# Side-chain replacements in a lysozyme minibinder

Target, lysozyme: MIKESLLAFIIGLEGFSSCAYLDVSQYSNGFGTKAANRWECISKTEAKSRMVKHLQEDSKHVLSLHPHATQNEHDALVSFCYNAGREGCAKTVKLVAQGKKDAAAWVMKNKINKGTKAEAGHRKRRTLEIALLNKKEEKKNFTCIYQEYS

Starting binder, 91 residues: MPPPSLVDRLGDDAFILFFAGELTYDEYERLMDRLERRAEREGREVSDAFRAQRAFAREDRDGRLDDDTKREAAAAVSPEQRRALLRLLRR

This is the structural model for those sequences.
């Protein structure tokens, strides 16, 4: 369920820190998951394990609210939930499920920690997530017919 | 967490312009290659984020965005940063 391209997308947004740092309201490390305490340092292997486990739970949450999400919708919403939290992203996921992508994007644009030092980074992140949300699906659903030249 | 290097910041902006369709994949790859060579000359490694974005672009080279989405995404990169990237691309 969690594609390698989604992992790359998330790592691109989160970066890596072995040791914990204060991340707005919690201590984080690895690829942006919660640290056990403010002194914890972890390897990239452990960081990836934590990221994948978190993304699997985020994917379940997204699909519980939007069972027919396209791959791009799923991946964009999972990235948003990973950062904003499951409660923080639920409204957005429901709006996408209703076909209201413009309203969903507006909600996402307002989840940028405005007025903090994190605002600029969150704004860029939301820009990429909204673009992925609105990206047209590849035609792989029907390209097999053409690629199966007999 | 240490602040991102100039190479990492420019790489982040290049990825945004690629994703927005302002750069083709080939143009994006030339920029990223030049940025990585610059880091190597300075005795530095590019970030994990830099490498991951490059890997993402390799697997998903077609933006498939409408014009409004492209315009909004491209606006996230300042005119100064855009000019710096375009100068690197044209060298």
């Amino acid at each position: 369920m969690i594609k390698e391209s989604l992992l790359a997308f998330i790592i691109g947004l989160e970066g890596f820190s072995s040791c914990a740092y204060l991340d707005v309201s919690q201590y984080s490390n690895g690829f942006g998951t919660k640290a056990a305490n403010r002194w914890e340092c972890i390897s990239k292997t452990e960081a990836k394990s934590r990221m994948v486990k978190h993304l699997q739970e985020d994917s379940k949450h997204v699909l519980s609210l939007h069972p027919h999400a396209t791959q791009n919708e799923h991946d964009a919403l999972v990235s948003f939930c990973y950062n904003a939290g499951r409660e923080g992203c639920a409204k957005t996921v429901k709006l996408v499920a209703q076909g209201k992508k413009d309203a969903a994007a507006w909600v996402m644009k307002n989840k940028i920690n405005k007025g903090t030092k994190a605002e600029a980074g969150h704004r860029k992140r939301r820009t990429l997530e909204i673009a992925l949300l609105n990206k047209k699906e590849e035609k792989k659903n029907f390209t097999c017919i053409y690629q199966e030249y007999s | 967490m240490p602040p991102p290097s100039l190479v990492d910041r420019l790489g982040d902006d290049a990825f945004i312009l690629f994703f927005a369709g302002e750069l083709t994949y080939d143009e994006y790859e030339r920029l990223m290659d030049r940025l990585e060579r610059r880091a190597e000359r300075e005795g530095r490694e590019v970030s994990d984020a830099f490498r991951a974005q490059r890997a993402f672009a390799r697997e998903d080279r077609d933006g498939r965005l409408d014009d409004d989405t492209k315009r909004e995404a491209a606006a996230a990169v300042s005119p100064e940063q855009r000019r710096a990237l375009l100068r690197l691309l044209r060298r």

The binder's third helix lies against target residues Ser5 to Gly12, while its first and fourth helices and a loop cover the target from Lys124 to Glu138. All structures and binding effects here are computed, not measured.

Each variant is built on and compared with the incumbent, the best design so far. Its replacements are carried forward only if it takes over that role. Replaced residues always belong to the binder, and their contact partners to the target.

## 1. Positions 59, 60 and 73

This variant has arginine in place of Glu59, glutamate in place of Asp60 and leucine in place of Ala73. Glu59 has no steady contact, Asp60 forms a salt bridge with the target's Lys135 near the like-charged Glu138, and Ala73 grazes Thr127.

The combination is predicted to boost binding and becomes the incumbent. Arg59 packs on Glu4 and Ser5, Glu60 keeps the bridge, and Leu73 covers Thr127 and Leu128, although the binder's Ala76 slips off Thr127. Added packing and less charge repulsion may both contribute.

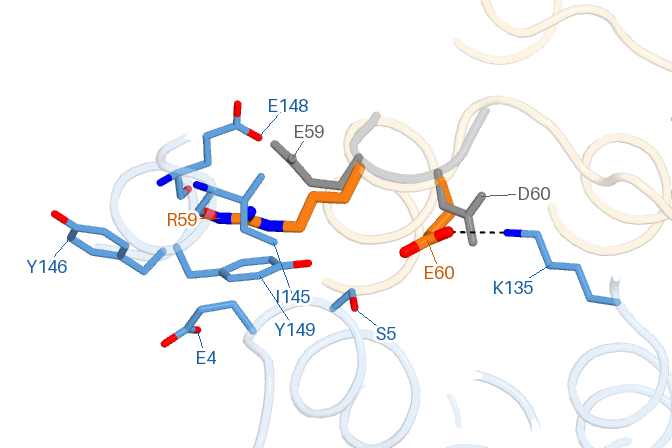
Arg59 and Glu60 near target Glu4, Ser5 and Lys135, with old side chains gray, new ones orange and target residues blue. Each close-up shows one of several predicted models, with close polar atoms joined by dashes; only those that persist from model to model count as bonds in the text.

## 2. Positions 49, 52 and 55

Methionine goes in place of Ala49, isoleucine in place of Ala52 and leucine in place of Ala55. Ala49 rests on the target's Gly12, Ala52 on Ala8 and Ile11, and Ala55 brushes Ala8.

Together they are predicted to diminish binding sharply, leaving no reliable pose. These closely fitted helices probably lack room for so much bulk.

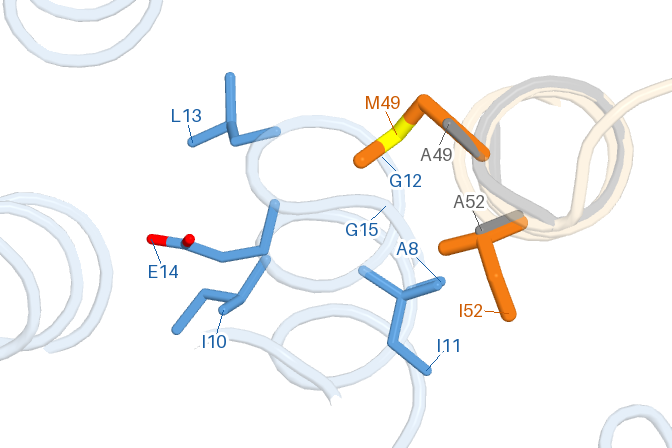
Ile52 and Met49, overlaid on the incumbent's pose, near target Ala8, Ile11 and Gly12.

## 3. Positions 19, 48 and 65

Here leucine stands in place of Phe19, tryptophan in place of Asp48 and methionine in place of Leu65. Phe19 packs on the target's Leu128, Ala131 and Leu132, and Leu65 on Ala131 and Lys135. Asp48 touches Phe16 and pairs with Lys44.

The variant is predicted to diminish binding greatly, and its placement is uncertain. Losing the salt bridge or the aromatic packing could be responsible.

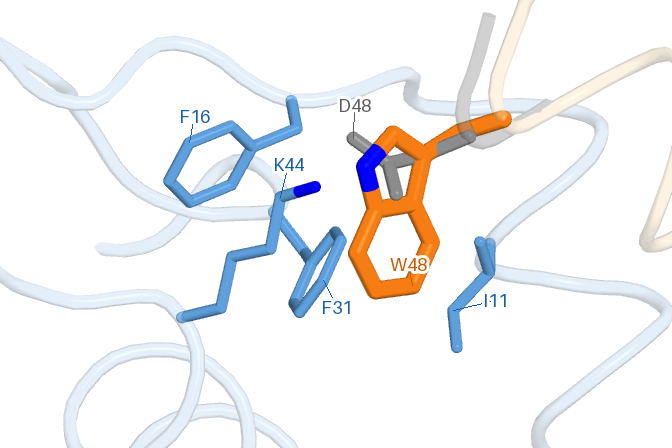
Tryptophan in place of Asp48, near target Phe16 and Lys44.

## 4. Positions 19, 52 and 73

The replacements are methionine in place of Phe19, tyrosine in place of Ala52 and serine in place of Leu73. Phe19 and Leu73 both contact the target's Leu128, while Ala52 meets Ala8 and Ile11.

This set is predicted to diminish binding severely, with no dependable complex. It may crowd one patch while thinning the hydrophobic cover of the other.

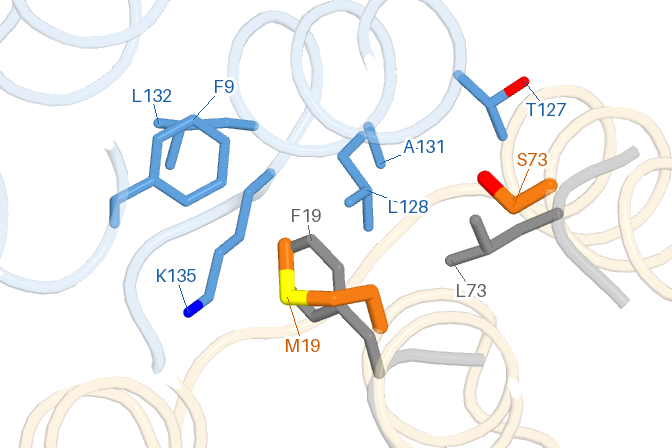
Met19 and Ser73 near target Thr127, Leu128 and Ala131.

## 5. Positions 19 and 72

Alanine in place of Phe19 accompanies tryptophan in place of Glu72. Phe19 lies on the target's Leu128, Ala131 and Leu132, and Glu72 bridges to Lys109.

The pair is predicted to diminish binding steeply, and the pose is unresolved. Removing either the ring or the charge could explain this.

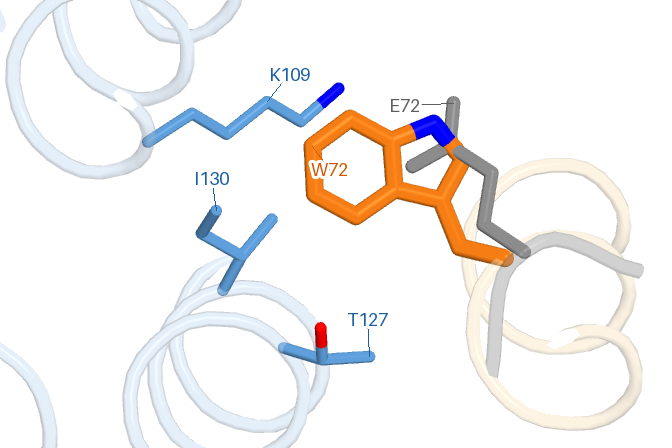
Trp72, overlaid on the incumbent's pose, near target Lys109, Thr127 and Ile130.

## 6. Positions 52, 58 and 59

This variant carries serine in place of Ala52, histidine in place of Arg58 and methionine in place of Arg59. Ala52 contacts the target's Ala8 and Ile11, Arg59 contacts Glu4 and Ser5, and Arg58 has no steady partner.

Predicted binding is essentially unchanged, so the incumbent stays. Ser52 and Met59 keep the same packing, and His58 remains unengaged. Serine seems small enough, and a positive charge at 59 appears dispensable.

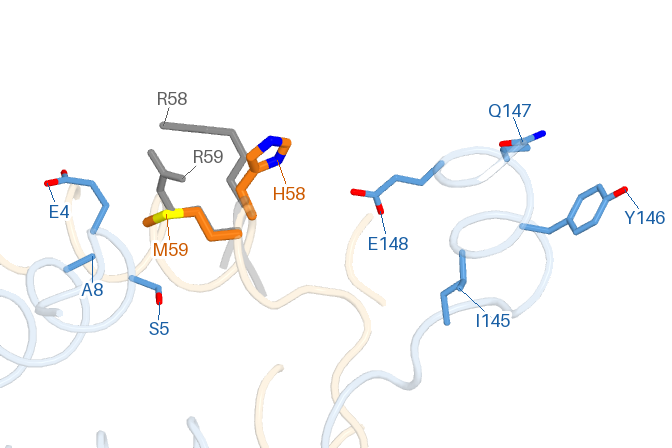
Met59 and His58 near target Glu4, Ser5 and Ala8.

## 7. Positions 52, 60 and 81

Glutamate goes in place of Ala52, aspartate in place of Glu60 and glutamate in place of Gln81. Ala52 sits on the target's Ala8 and Ile11, Glu60 pairs with Lys135, and Gln81 makes no lasting contact.

These replacements are predicted to diminish binding heavily, without a credible pose. Since the starting design docks with Asp60, a larger, charged side chain against the nonpolar Ala8 and Ile11 is the likelier cause.

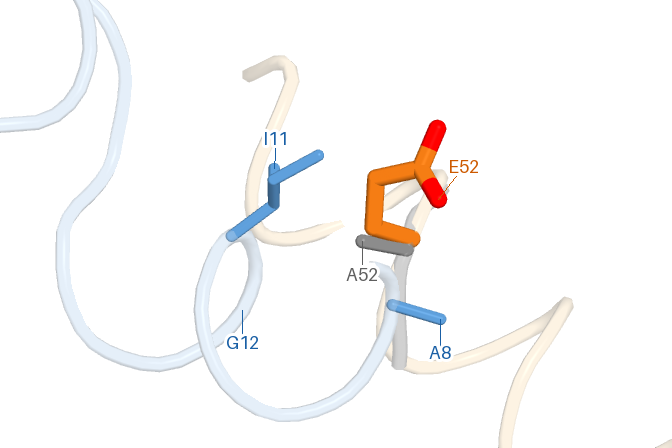
Glutamate in place of Ala52, near target Ala8, Ile11 and Gly12.

## 8. Positions 48, 53 and 64

The binder receives glutamine in place of Asp48, aspartate in place of Gln53 and asparagine in place of Arg64. Asp48 bridges to the target's Lys44, and Gln53 skims Gly12. Arg64 makes a backbone hydrogen bond with Lys136 and packs on it and Glu138.

The trio is predicted to diminish binding drastically, and no trustworthy pose emerges. Neutral glutamine cannot sustain the Lys44 salt bridge, which is one possible cause.

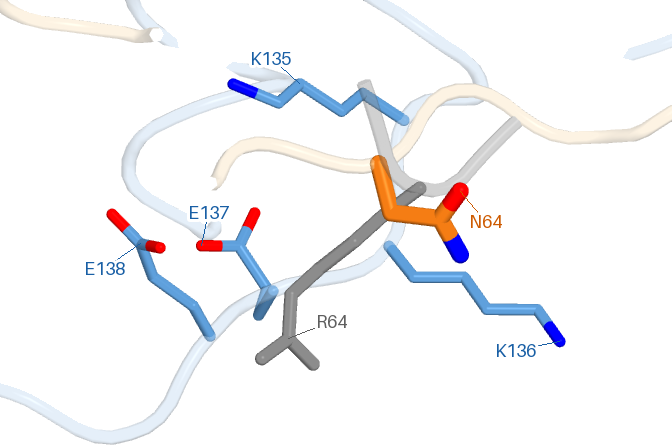
Asn64, overlaid on the incumbent's pose, near target Lys136 and Glu138.

## 9. Positions 55 and 62

Arginine appears in place of both Ala55, which grazes the target's Ala8, and Asp62, whose backbone hydrogen-bonds to Lys135.

Binding is predicted to hold level, and the incumbent remains. Arg55 only brushes Ala8 and Ile11, and Arg62 only Lys135 and Glu138. A new hydrogen bond from Glu60 to the target's Ser5 may offset the lost one.

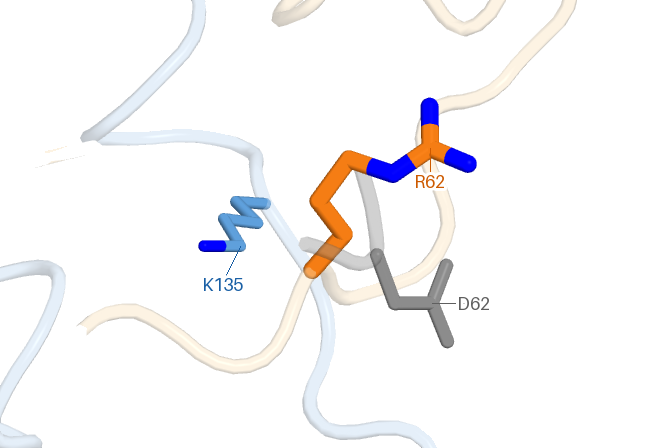
Arginine in place of Asp62, near target Lys135.

## 10. Positions 58, 65 and 73

This variant has lysine in place of Arg58, phenylalanine in place of Leu65 and tyrosine in place of Leu73. Arg58 lacks a steady partner, Leu65 contacts the target's Ala131 and Lys135, and Leu73 contacts Thr127 and Leu128.

It is predicted to diminish binding greatly, with no settled pose. Tyrosine may be too large for the Leu128 patch, though its effect is not isolated.

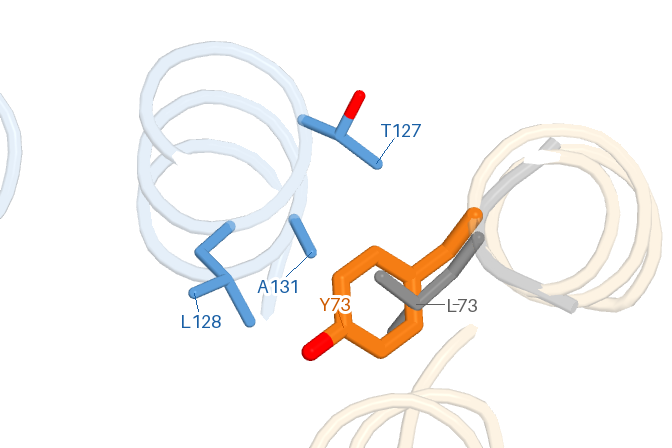
Tyrosine in place of Leu73, near target Thr127, Leu128 and Ala131.

## 11. Positions 49 and 65

Serine stands in place of Ala49, which rests on the target's Gly12, and glutamate in place of Leu65, which covers Ala131 and Lys135.

The two are predicted to diminish binding sharply. Ser49 adds a hydrogen bond to the Gly12 backbone, but Glu65 finds no steady contact, and the binder's Arg64 loses its backbone bond to Lys136. The loop probably needs a hydrophobic anchor at 65.

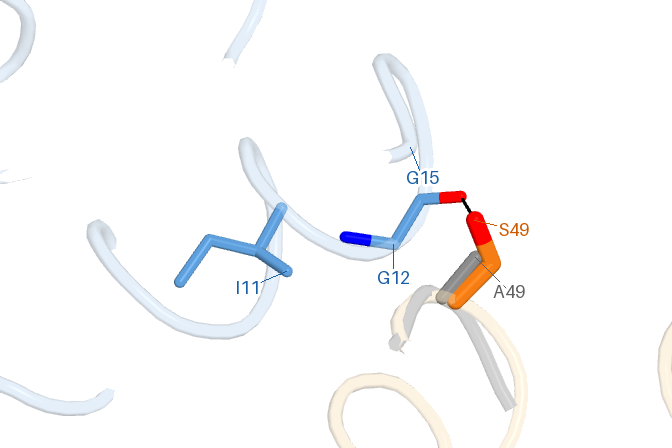
Serine in place of Ala49, near target Ile11, Gly12 and Gly15.

## 12. Positions 52 and 62

Phenylalanine goes in place of Ala52, which meets the target's Ala8 and Ile11, and lysine in place of Asp62, whose backbone bonds to Lys135.

This pairing is predicted to diminish binding severely. Both positions keep their contacts and others appear elsewhere, so the contacts do not explain the drop. Strain from the ring at 52 is plausible.

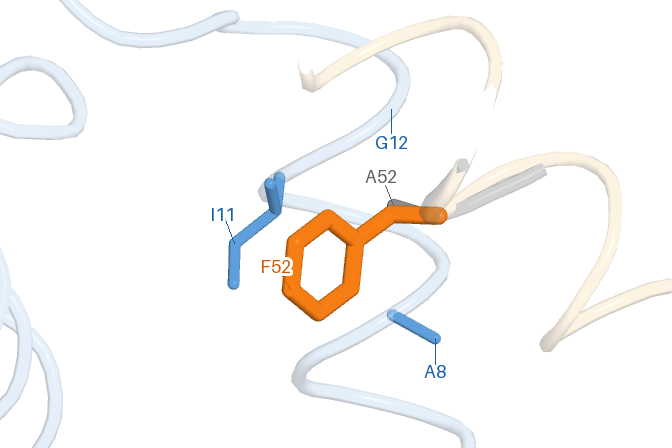
Phenylalanine in place of Ala52, near target Ala8, Ile11 and Gly12.

## 13. Positions 13, 49 and 59

The replacements are glutamate in place of Asp13, phenylalanine in place of Ala49 and lysine in place of Arg59. Asp13 pairs with the target's Lys124, Ala49 lies on Gly12, and Arg59 on Glu4 and Ser5.

They are predicted to diminish binding steeply, leaving the pose in doubt. Two are conservative, so suspicion falls on a bulky ring pressed against the target's backbone at Gly12.

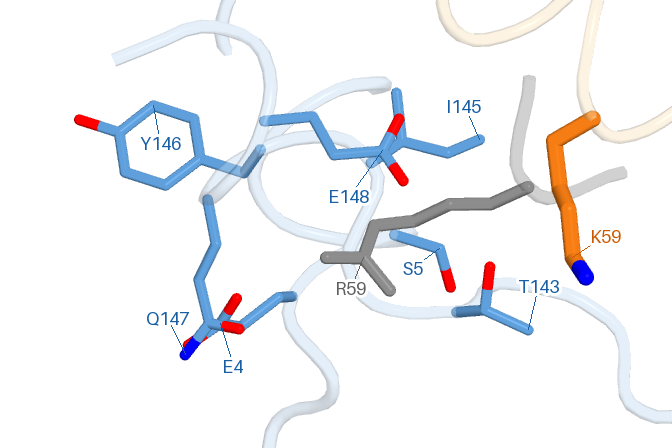
Lysine in place of Arg59, near target Glu4 and Ser5.

## 14. Positions 52 and 76

Glycine in place of Ala52 comes with leucine in place of Ala76. Ala52 packs on the target's Ala8 and Ile11, while Ala76 just reaches Lys124.

The variant is predicted to boost binding and becomes the incumbent. Leu76 packs on Lys124 and Thr127, and Gly52 lightly touches Ala8, Ile11 and Gly12. The binder's Phe56 gains Ala8, although Asp13 loses its salt bridge and Arg51 nears the like-charged Lys44. Closer helix seating and added nonpolar contact may outweigh those costs.

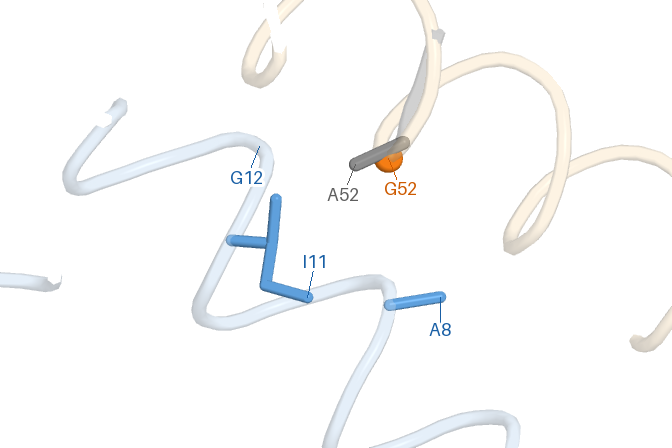
Glycine in place of Ala52, near target Ala8, Ile11 and Gly12.

## 15. Positions 48, 65 and 76

Here phenylalanine is in place of Asp48, arginine in place of Leu65 and aspartate in place of Leu76. Asp48 bridges to the target's Lys44, Leu65 covers Ala131 and Lys135, and Leu76 covers Lys124 and Thr127.

The set is predicted to diminish binding drastically, with no convincing pose. It removes a salt bridge and puts charges at two hydrophobic contacts, any of which could matter.

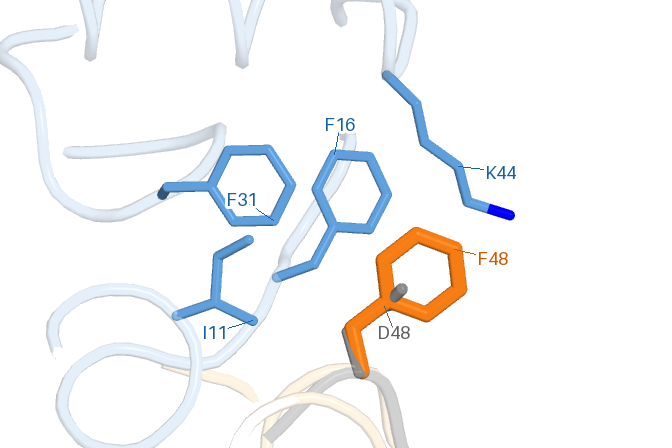
Phenylalanine in place of Asp48, near target Phe16 and Lys44.

## 16. Positions 63, 65 and 69

Serine goes in place of Gly63, phenylalanine in place of Leu65 and serine in place of Thr69. Gly63 brushes the target's Lys135 and Lys136, Leu65 packs on Ala131 and Lys135, and Thr69 on Ala131.

Together they are predicted to boost binding, making this the incumbent. Ser63 hydrogen-bonds to Lys135, while Phe65 and Ser69 retain their predecessors' contacts. The binder's Phe19 leaves Leu128 and Ala131, but Ile16 gains Leu128, and Gln53 bonds to the Gly12 backbone. The new hydrogen bonds may help, and phenylalanine at 65 alone seems unlikely to explain variant 10.

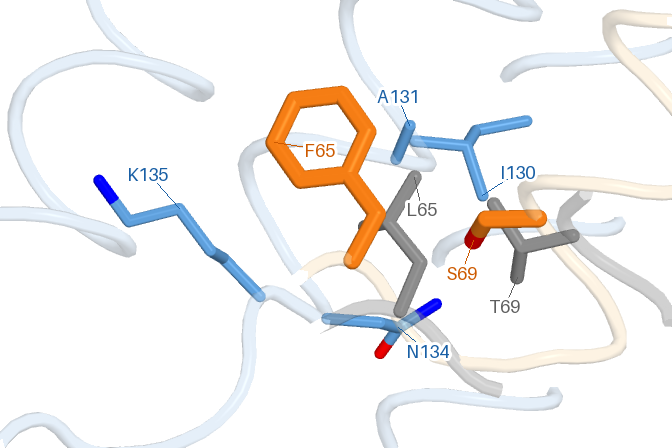
Phe65 and Ser69 near target Ala131, Asn134 and Lys135.

## 17. Positions 64, 73 and 76

This variant carries methionine in place of Arg64, phenylalanine in place of Leu73 and isoleucine in place of Leu76. Arg64 bonds through its backbone to the target's Lys136. Both leucines touch Thr127, with Leu73 also on Leu128 and Leu76 on Lys124.

It is predicted to diminish binding, so the incumbent stands. Phe73 adds Ala131 and Ile76 keeps its contacts, but Met64 loses the backbone bond, as does Gln53 at Gly12. Those losses may outweigh the extra packing.

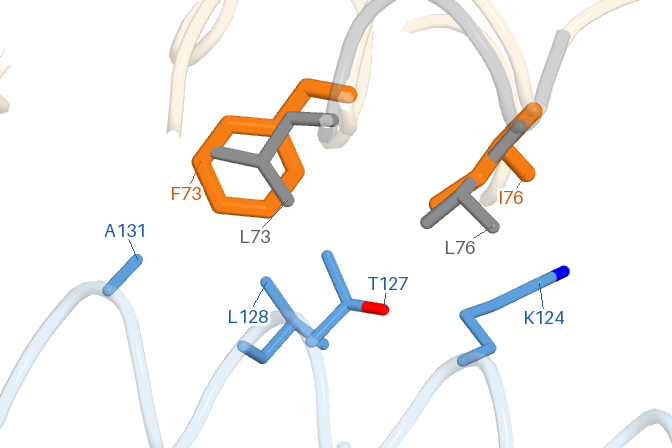
Phe73 and Ile76 near target Lys124, Thr127, Leu128 and Ala131.

## The resulting design

Variant 16, which also carries the replacements of variants 1 and 14, is the best overall. Its modelled interface is confident, and it is predicted to bind far better than the start.

Final sequence: MPPPSLVDRLGDDAFILFFAGELTYDEYERLMDRLERRAEREGREVSDAFRGQRAFARRERDSRFDDDSKRELAALVSPEQRRALLRLLRR

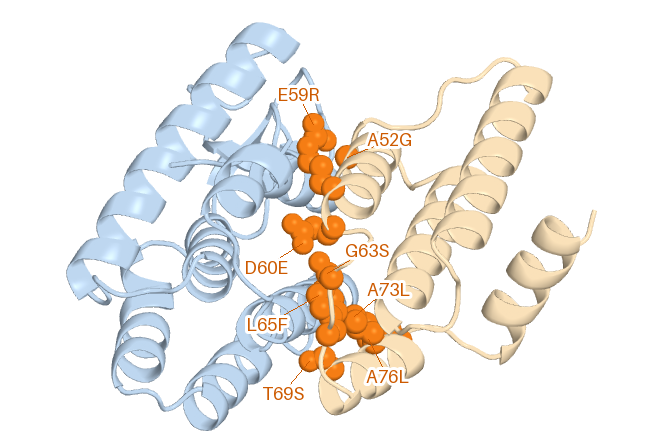
The final complex, with the target pale blue, the binder pale orange and side chains that differ from the start as orange spheres.

## What this target wants

The predictions favor small residues facing the target's Ala8 to Gly12: alanine at binder position 49 and glycine, alanine or serine at 52. Beside them, Phe56 and a long side chain at 59 supply packing, and Gln53 a hydrogen bond.

From the target's Lys124 to Lys135, they favor hydrophobic cover from the binder's Phe15, Ile16, Leu73, Leu76 and phenylalanine or leucine at 65. The binder's Asp12, Asp48, Glu60 and Glu72 pair with the target's Lys124, Lys44, Lys135 and Lys109 respectively, while Ser63 and the Arg64 backbone secure the loop.

Avoid bulk at 49 and 52, charge at 65 and rings at 73. Be cautious about replacing Asp48 or Phe19, although the latter has no listed role in the final interface. Every variant changes several residues, so these single-position preferences remain inferences.